Design review of a nanobody against a GntR family transcriptional regulator

The target is a bacterial transcriptional regulator of the GntR family, possibly one domain of it. Its site is a mostly helical surface that mixes acidic residues, arginines and hydrophobic patches.

Target sequence: MIRADIIAGRHPAGGHLREEQLAEAIGVSRTPVREALRRLAAEGLIKFVPNHGAFVNSWSADDLRKIFDLRALLESTAAGQAAPRMTPQAIDRLRELAAGMVELADHRAEGYLERISDLNRAFHDIIMKTADNERLSGSVVRTIEFPIVHRTFQRYRPADLRRSLNHHWELIDAFEARDAEWASAVMRAHVLAAKHVMLSRSPSAGEGDAAAAPRPPARRVKRPTGRL

Starting nanobody (VHH): QVQLVESGGGLVQPGGSLRLSCVDSRSIISRSFPNWYRQAPGKERELVAALAPYIEPIYADSVKGRFTISRDNAKNTVYLQMRDLKPEDTAVYYCNLLDIYTGERSPWGQGTQVTVSS

The two are predicted to dock like this:
Amino acid sequence: MIRADIIAGRHPAGGHLREEQLAEAIGVSRTPVREALRRLAAEGLIKFVPNHGAFVNSWSADDLRKIFDLRALLESTAAGQAAPRMTPQAIDRLRELAAGMVELADHRAEGYLERISDLNRAFHDIIMKTADNERLSGSVVRTIEFPIVHRTFQRYRPADLRRSLNHHWELIDAFEARDAEWASAVMRAHVLAAKHVMLSRSPSAGEGDAAAAPRPPARRVKRPTGRL
Amino acid sequence: QVQLVESGGGLVQPGGSLRLSCVDSRSIISRSFPNWYRQAPGKERELVAALAPYIEPIYADSVKGRFTISRDNAKNTVYLQMRDLKPEDTAVYYCNLLDIYTGERSPWGQGTQVTVSS
């Protein structure tokens, strides 16, 4: 419940999450709320600030740029290292996942983007595992921010999503050919295309809020940022 | 040349049941994810049901709970079990395959007509 509210924007980025208010709104004691907040912090959706409580994480445009640039380097390297090591079984799994994402995208049932994101994670996990480089995969895990990946899919227009899904098929072709340079190039383009969507369609706080977001529940303490 | 053959349609009373079948002459169902679509007169073709790995079967809201998609890889056949049929289910029904090797959908067959008349 709290995770869904954060993803939907009902708890704005940088917003304070008060245990008592959440417990009252949900109708439970504070203990299960505290446990939920710990899990959300482990996922990177929130952070604890000593003596001030829990807050919804936010990333500046500069943070996103740095994250995506590092992702492009690490993930493309991993795809290249995975290519000569791919087994027919791993490639078949990649095909099933890629096709499943196409089915979800074509049907567009409620929640389909979250499901696509889950299949996408499984797709990339196979690549990381196949690369068999613990140092590299550890760096990828530390760099990939699950909430950012989810938000990327939410911001894709149909053409962006189609391009992203087509990259999966081209990666599979490169893996079947065991072409490390081809696999690395496609993965790099794939990550950089996602970066473009996130940065070009993640408007600066002032302008994007005016154009894209529904009204915040705002009150007096201020506008969405209060410190404008 | 047609590679998918749909059958099992017909005229049925409201509340009745039909089971549609789709046979693939190239025997690629086992490496494909089957779908059923339908097209009512004057309307666009719409997804009715889809099988996909790692997720629950997908159904259009209008048929959820009444229709069941399934397949039999040994018989190279995809099924759509339709129960509690309603006049708005009247349409030509088509199966379609998403080939996991190419990422492409099969050509459309001729379909099978389902008519639900009160």

Numbering is sequential along each chain and follows no antibody scheme. All structures and outcomes are computed rather than measured, with each effect drawn from a comparison of predicted interfaces. Every variant is built on the current lead, which is initially the starting nanobody.

1. P53V/L98F replaces a CDR2 proline that grazes target E96 and a CDR3 leucine that rests on target A99, V102 and E103. Against the current lead, the pair is predicted to make a poorer binder and is dropped. No reliable pose emerges, so crowding by the larger phenylalanine is only a possible cause.

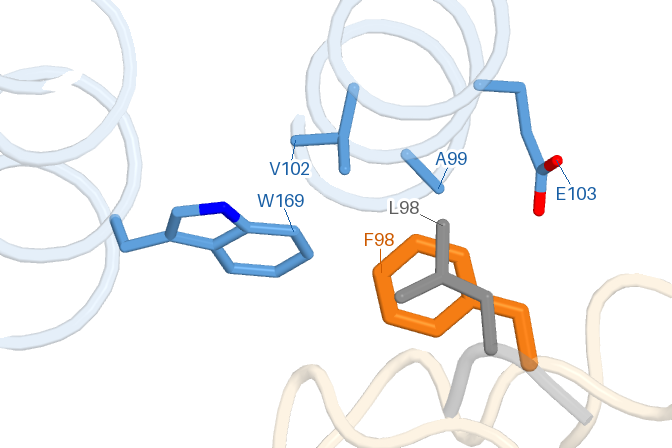
L98F near target A99, V102 and E103, with the old side chain gray, the new one orange and target residues blue. Only one of the repeated predictions is pictured each time, with dashes for its possible hydrogen bonds; some don't hold up in repeat predictions, and the text doesn't count them.

2. F33M/P53R changes the same proline and a CDR1 ring lying against target E96, A99 and E103. This likely leaves complex formation about the same, and the lead stands. In a shifted pose, M33 meets target A99 and G100, and R53 makes a backbone hydrogen bond with target E96. Gains around target E103 may offset packing lost at target L97, L104 and H107.

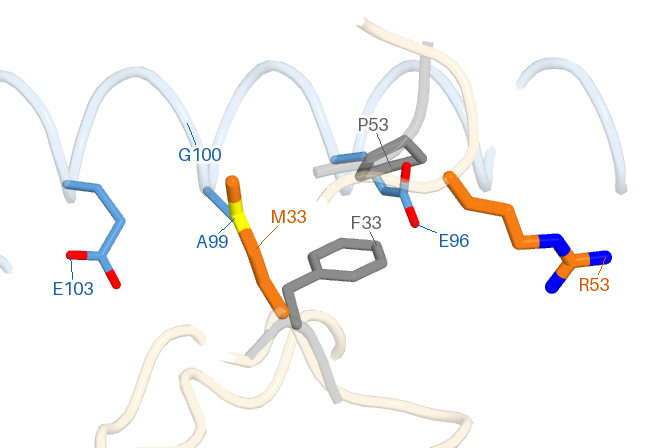
F33M/P53R near target E96, A99, G100 and E103, with the old binder laid onto the new pose.

3. P53D/G103R replaces that proline and a CDR3 glycine that only brushes target W169. With both adopted, the target is expected to be held more tightly, and this variant becomes the lead. Binder R103 lies against target W169 and forms a salt bridge with target D173, while D53 makes a backbone hydrogen bond with target E96 despite their like charges. The pose shifts, adding hydrogen bonds from framework Y37 and L47 to target E103 and H107, respectively. Arginine's long stem and charged tip plausibly suit a ring beside an acid, though its contribution is not isolated.

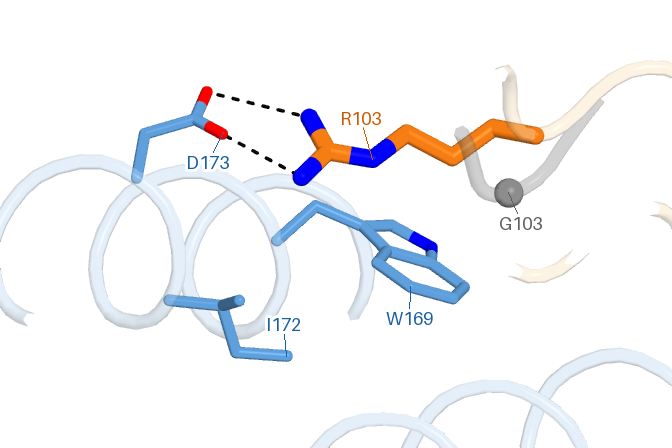
G103R near target W169, I172 and D173.

4. Y54G/R103L removes that arginine and a CDR2 tyrosine packed against target D92, R93 and E96. The predicted result is a far poorer binder than the lead, which is kept. The pose moves, G54 makes only a backbone hydrogen bond with target R93, and L103 touches target A99, V102 and W169. The added hydrophobic contact apparently cannot repay the combined loss of tyrosine packing and the salt bridge.

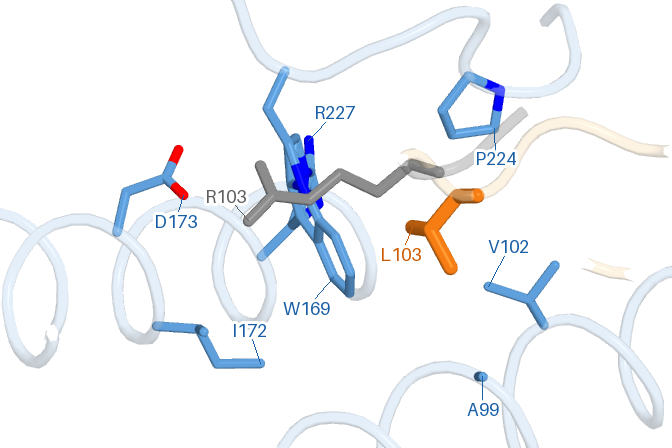
R103L near target A99, V102, W169 and D173.

5. N35T/R103I alters a CDR1 asparagine hydrogen-bonded to target E103 and the arginine paired with target D173. These replacements likely disfavor complex formation strongly and are discarded. The binder cannot be placed with confidence, but losing polar partners for both acids is a reasonable explanation.

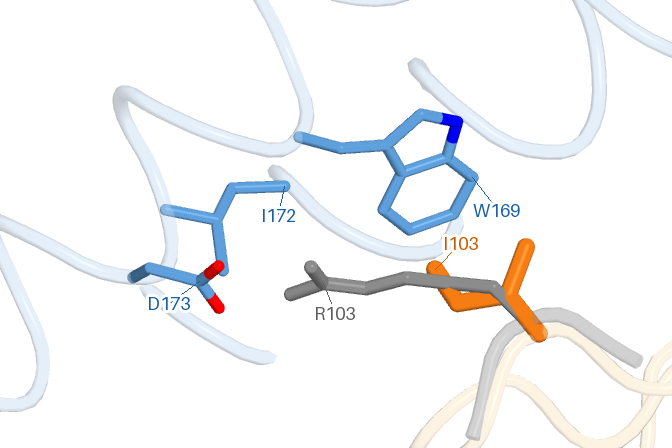
R103I near target W169, I172 and D173.

6. I58W/Y101D changes a CDR2 isoleucine over target G100 and a CDR3 tyrosine that hydrogen-bonds to target D92 and leans on target R95. Should they be adopted, the predicted hold on the target is far weaker, so the lead stays. W58 reaches target R115, while D101 hardly meets target R95. The short aspartate gives up the tyrosine's packing and hydrogen bond, a probable cost to which the tryptophan's bulk may add.

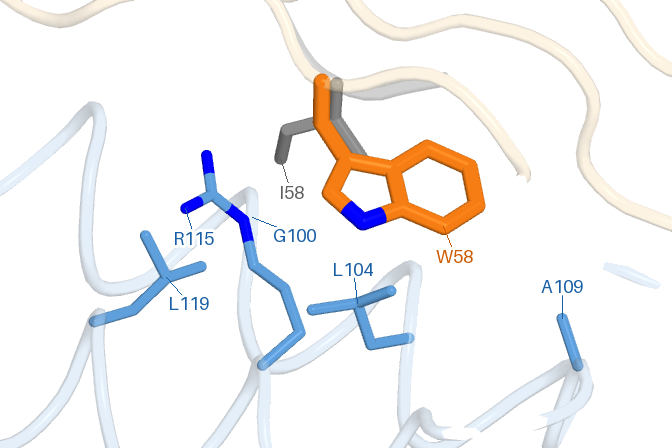
I58W near target G100, L104, R115 and L119.

7. R31T/F33L/Y54R replaces R31, which has no steady contact, F33, which covers target E96, A99, G100 and E103, and Y54, which lies along target D92, R93 and E96. The set is predicted to make a better binder and becomes the lead. T31 stays free, and L33 packs only against target A99. R54 preserves the tyrosine's contacts and adds a salt bridge to target D92. That charge match may drive the gain, although the three replacements are not separated.

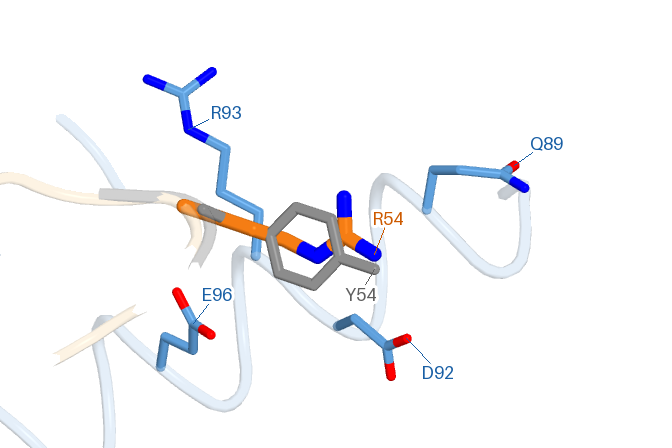
Y54R near target D92, R93 and E96.

8. A52G/D99N changes a CDR2 alanine touching target E96 and a CDR3 aspartate with no lasting target contact. The pair likely favors complex formation and is carried forward. G52 only skims target E96, N99 remains unengaged, and binder E46 and D61 lose their respective contacts with target H107 and R115. These contacts do not explain the gain, though shedding a negative charge near an acidic site might help.

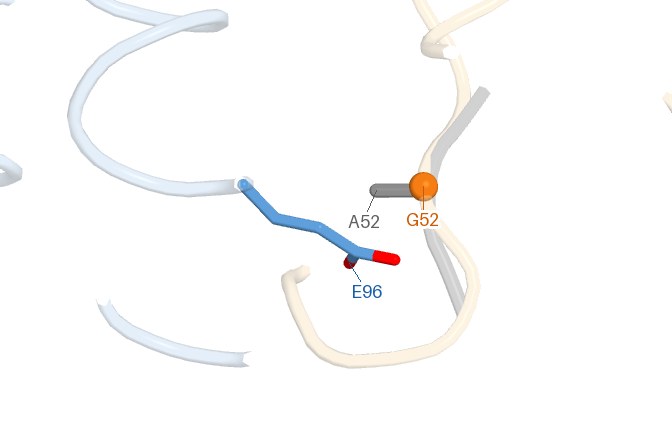
A52G beside target E96.

9. I28L/E104K replaces a CDR1 and a CDR3 residue, neither in steady contact with the target. With these in place, the target is expected to be held about as tightly, and the lead is unchanged. Neither new side chain finds a stable partner, which may be why even a charge reversal matters little.

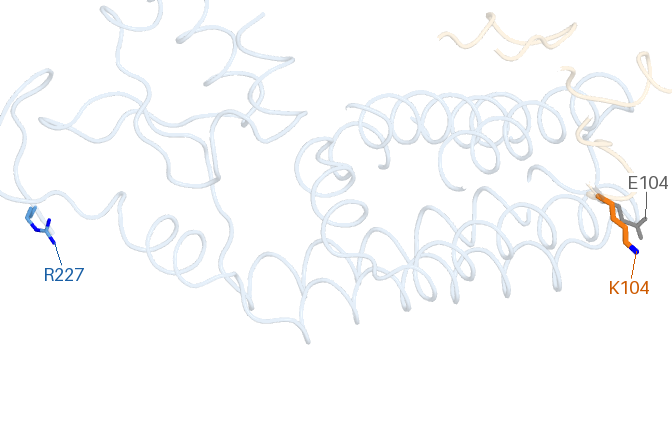
E104K shown with target R227.

10. I55Y/I100W enlarges two isoleucines. I55 in CDR2 sits against target E96 and L97, with a backbone hydrogen bond to the former, and I100 in CDR3 rests on target R95. The variant is predicted to bind far more poorly than the lead and is set aside. Y55 moves to target G100 and L119, while W100 spreads across target R95, E96 and A99. The larger rings seem to displace the binder, as R54 loses its salt bridges to target D92 and E96 and approaches the like charge of target R93.

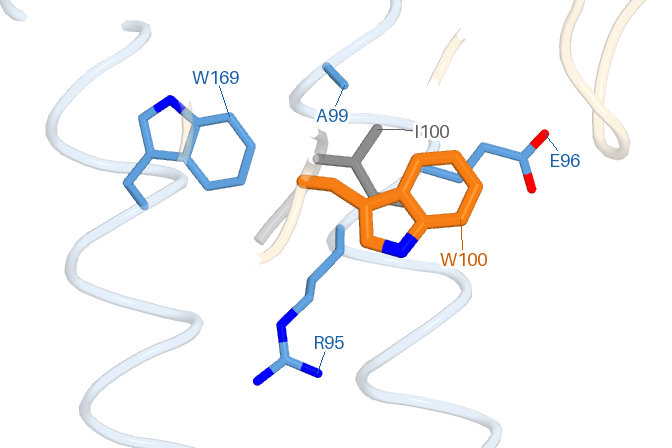
I100W near target R95, E96 and A99, with the old binder laid onto the new pose.

11. I28L/I29V/E104K changes neighboring CDR1 isoleucines and the CDR3 glutamate, all without persistent target contacts. Complex formation is likely almost unaffected, and the lead is retained. The new residues also stay off the interface, suggesting room for conservative changes in this part of CDR1.

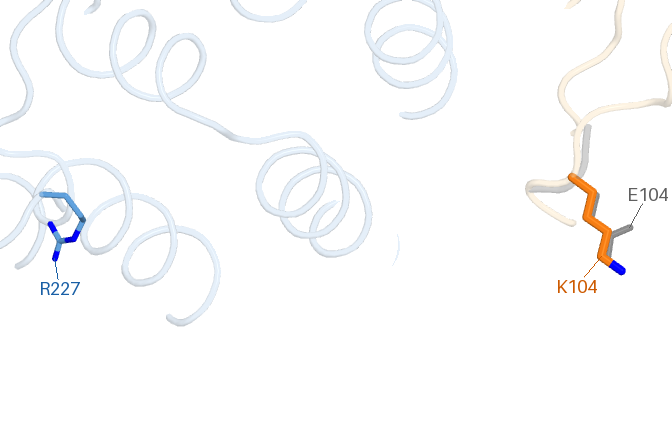
E104K and target R227 in close-up.

12. E104K/S106A replaces two CDR3 residues that do not steadily engage the target. Should the pair be adopted, the modelled grip is about equal, so it is not kept. Neither K104 nor A106 gains a contact, consistent with both positions being peripheral.

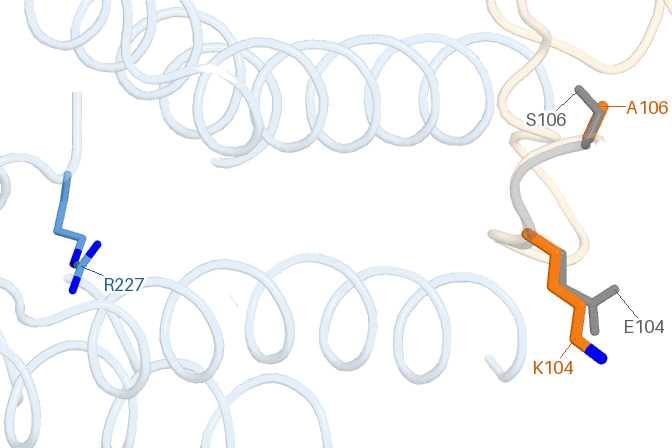
E104K/S106A shown with target R227.

13. N35P/I55H/R105F replaces the asparagine bonded to target E103, the isoleucine on target E96 and L97, and a CDR3 arginine salt-bridged to target E103 and D106. Against the lead, this is predicted to give a far poorer binder and is rejected. The nanobody lands elsewhere, with P35 on target L70, H55 on target R135 to S137, and F105 on target D63, K66, I67 and L70. Removing the partners of the acidic patch probably undermines the original pose, and proline may also distort the backbone.

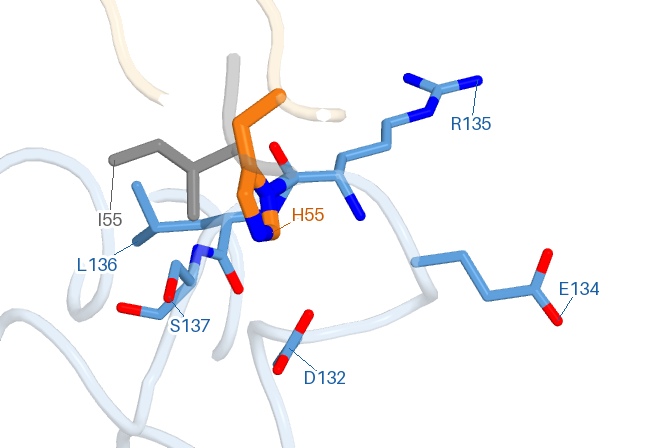
I55H near target R135, L136 and S137, with the old binder laid onto the new pose.

14. I55K/E104W changes that same packed isoleucine and the unengaged CDR3 glutamate. The pair likely disfavors complex formation by a wide margin, and the lead holds. No dependable pose is available to explain it. Since binder position 104 tolerates lysine, suspicion falls on the charge of K55 beside hydrophobic target L97, but the tryptophan cannot be cleared.

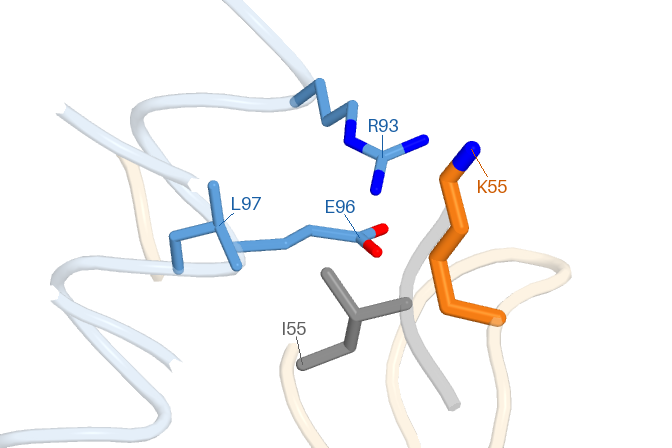
I55K near target R93, E96 and L97, with the variant laid onto the earlier design's pose.

15. R54K/R105I replaces the arginine bridging target D92 and E96 and the one bridging target E103 and D106. If both are adopted, the target is expected to be held far more weakly, so neither is kept. The pose is uncertain. Isoleucine cannot form salt bridges and lysine may not match arginine's reach, so either replacement could contribute.

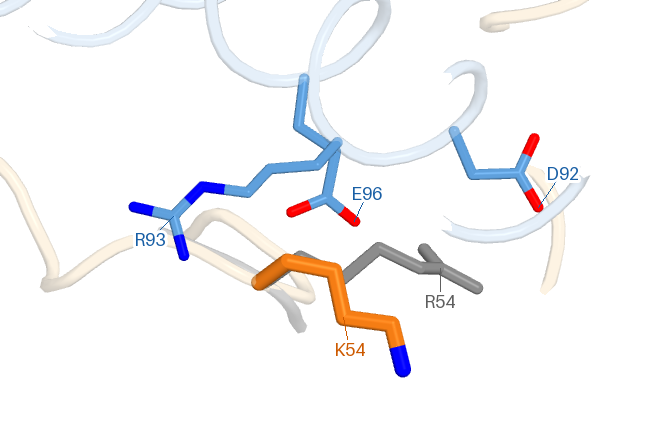
R54K near target D92, R93 and E96, with the variant laid onto the earlier design's pose.

The best design overall is variant 8, which carries R31T/F33L/A52G/P53D/Y54R/D99N/G103R. It is predicted to bind far better than the starting nanobody, through a confidently modelled interface.

Final sequence: QVQLVESGGGLVQPGGSLRLSCVDSRSIISTSLPNWYRQAPGKERELVAALGDRIEPIYADSVKGRFTISRDNAKNTVYLQMRDLKPEDTAVYYCNLLNIYTRERSPWGQGTQVTVSS

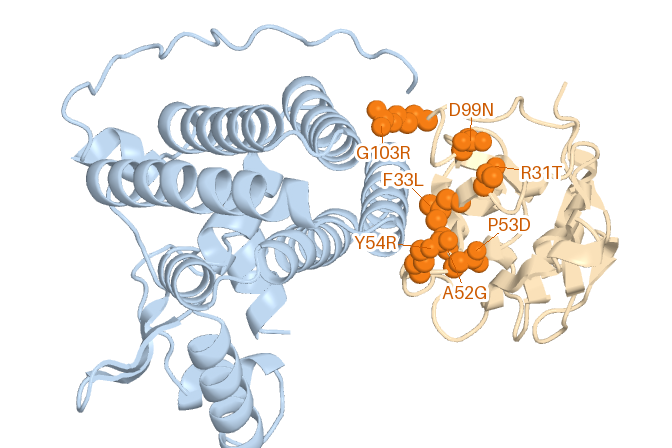
The final complex, with the target pale blue, the binder pale orange and side chains that differ from the start as orange spheres.

The predictions favor a binder that answers the target's acids with arginines: R54 for target D92 and E96, R105 for target E103 and D106, and R103 for target D173 beside target W169. Hydrogen-bond donors support them, with N35 and Y37 facing target E103 and Y101 facing target D92. Between these, the favored packing comes from medium-sized aliphatic side chains, binder L33, L47, I55, I58, L98 and I100, along the target helix from R95 to L104. Binder positions 28, 29, 104 and 106 appear tolerant of the mild changes tried, and 104 also of lysine.

The predictions disfavor variants that trade R103 or R105 for hydrophobic residues, remove the donors at 35 or 101, strip the side chain from 54, charge position 55, or put aromatic rings at 55, 58, 98 or 100. Because every variant combines replacements, each of these single-position preferences remains an inference.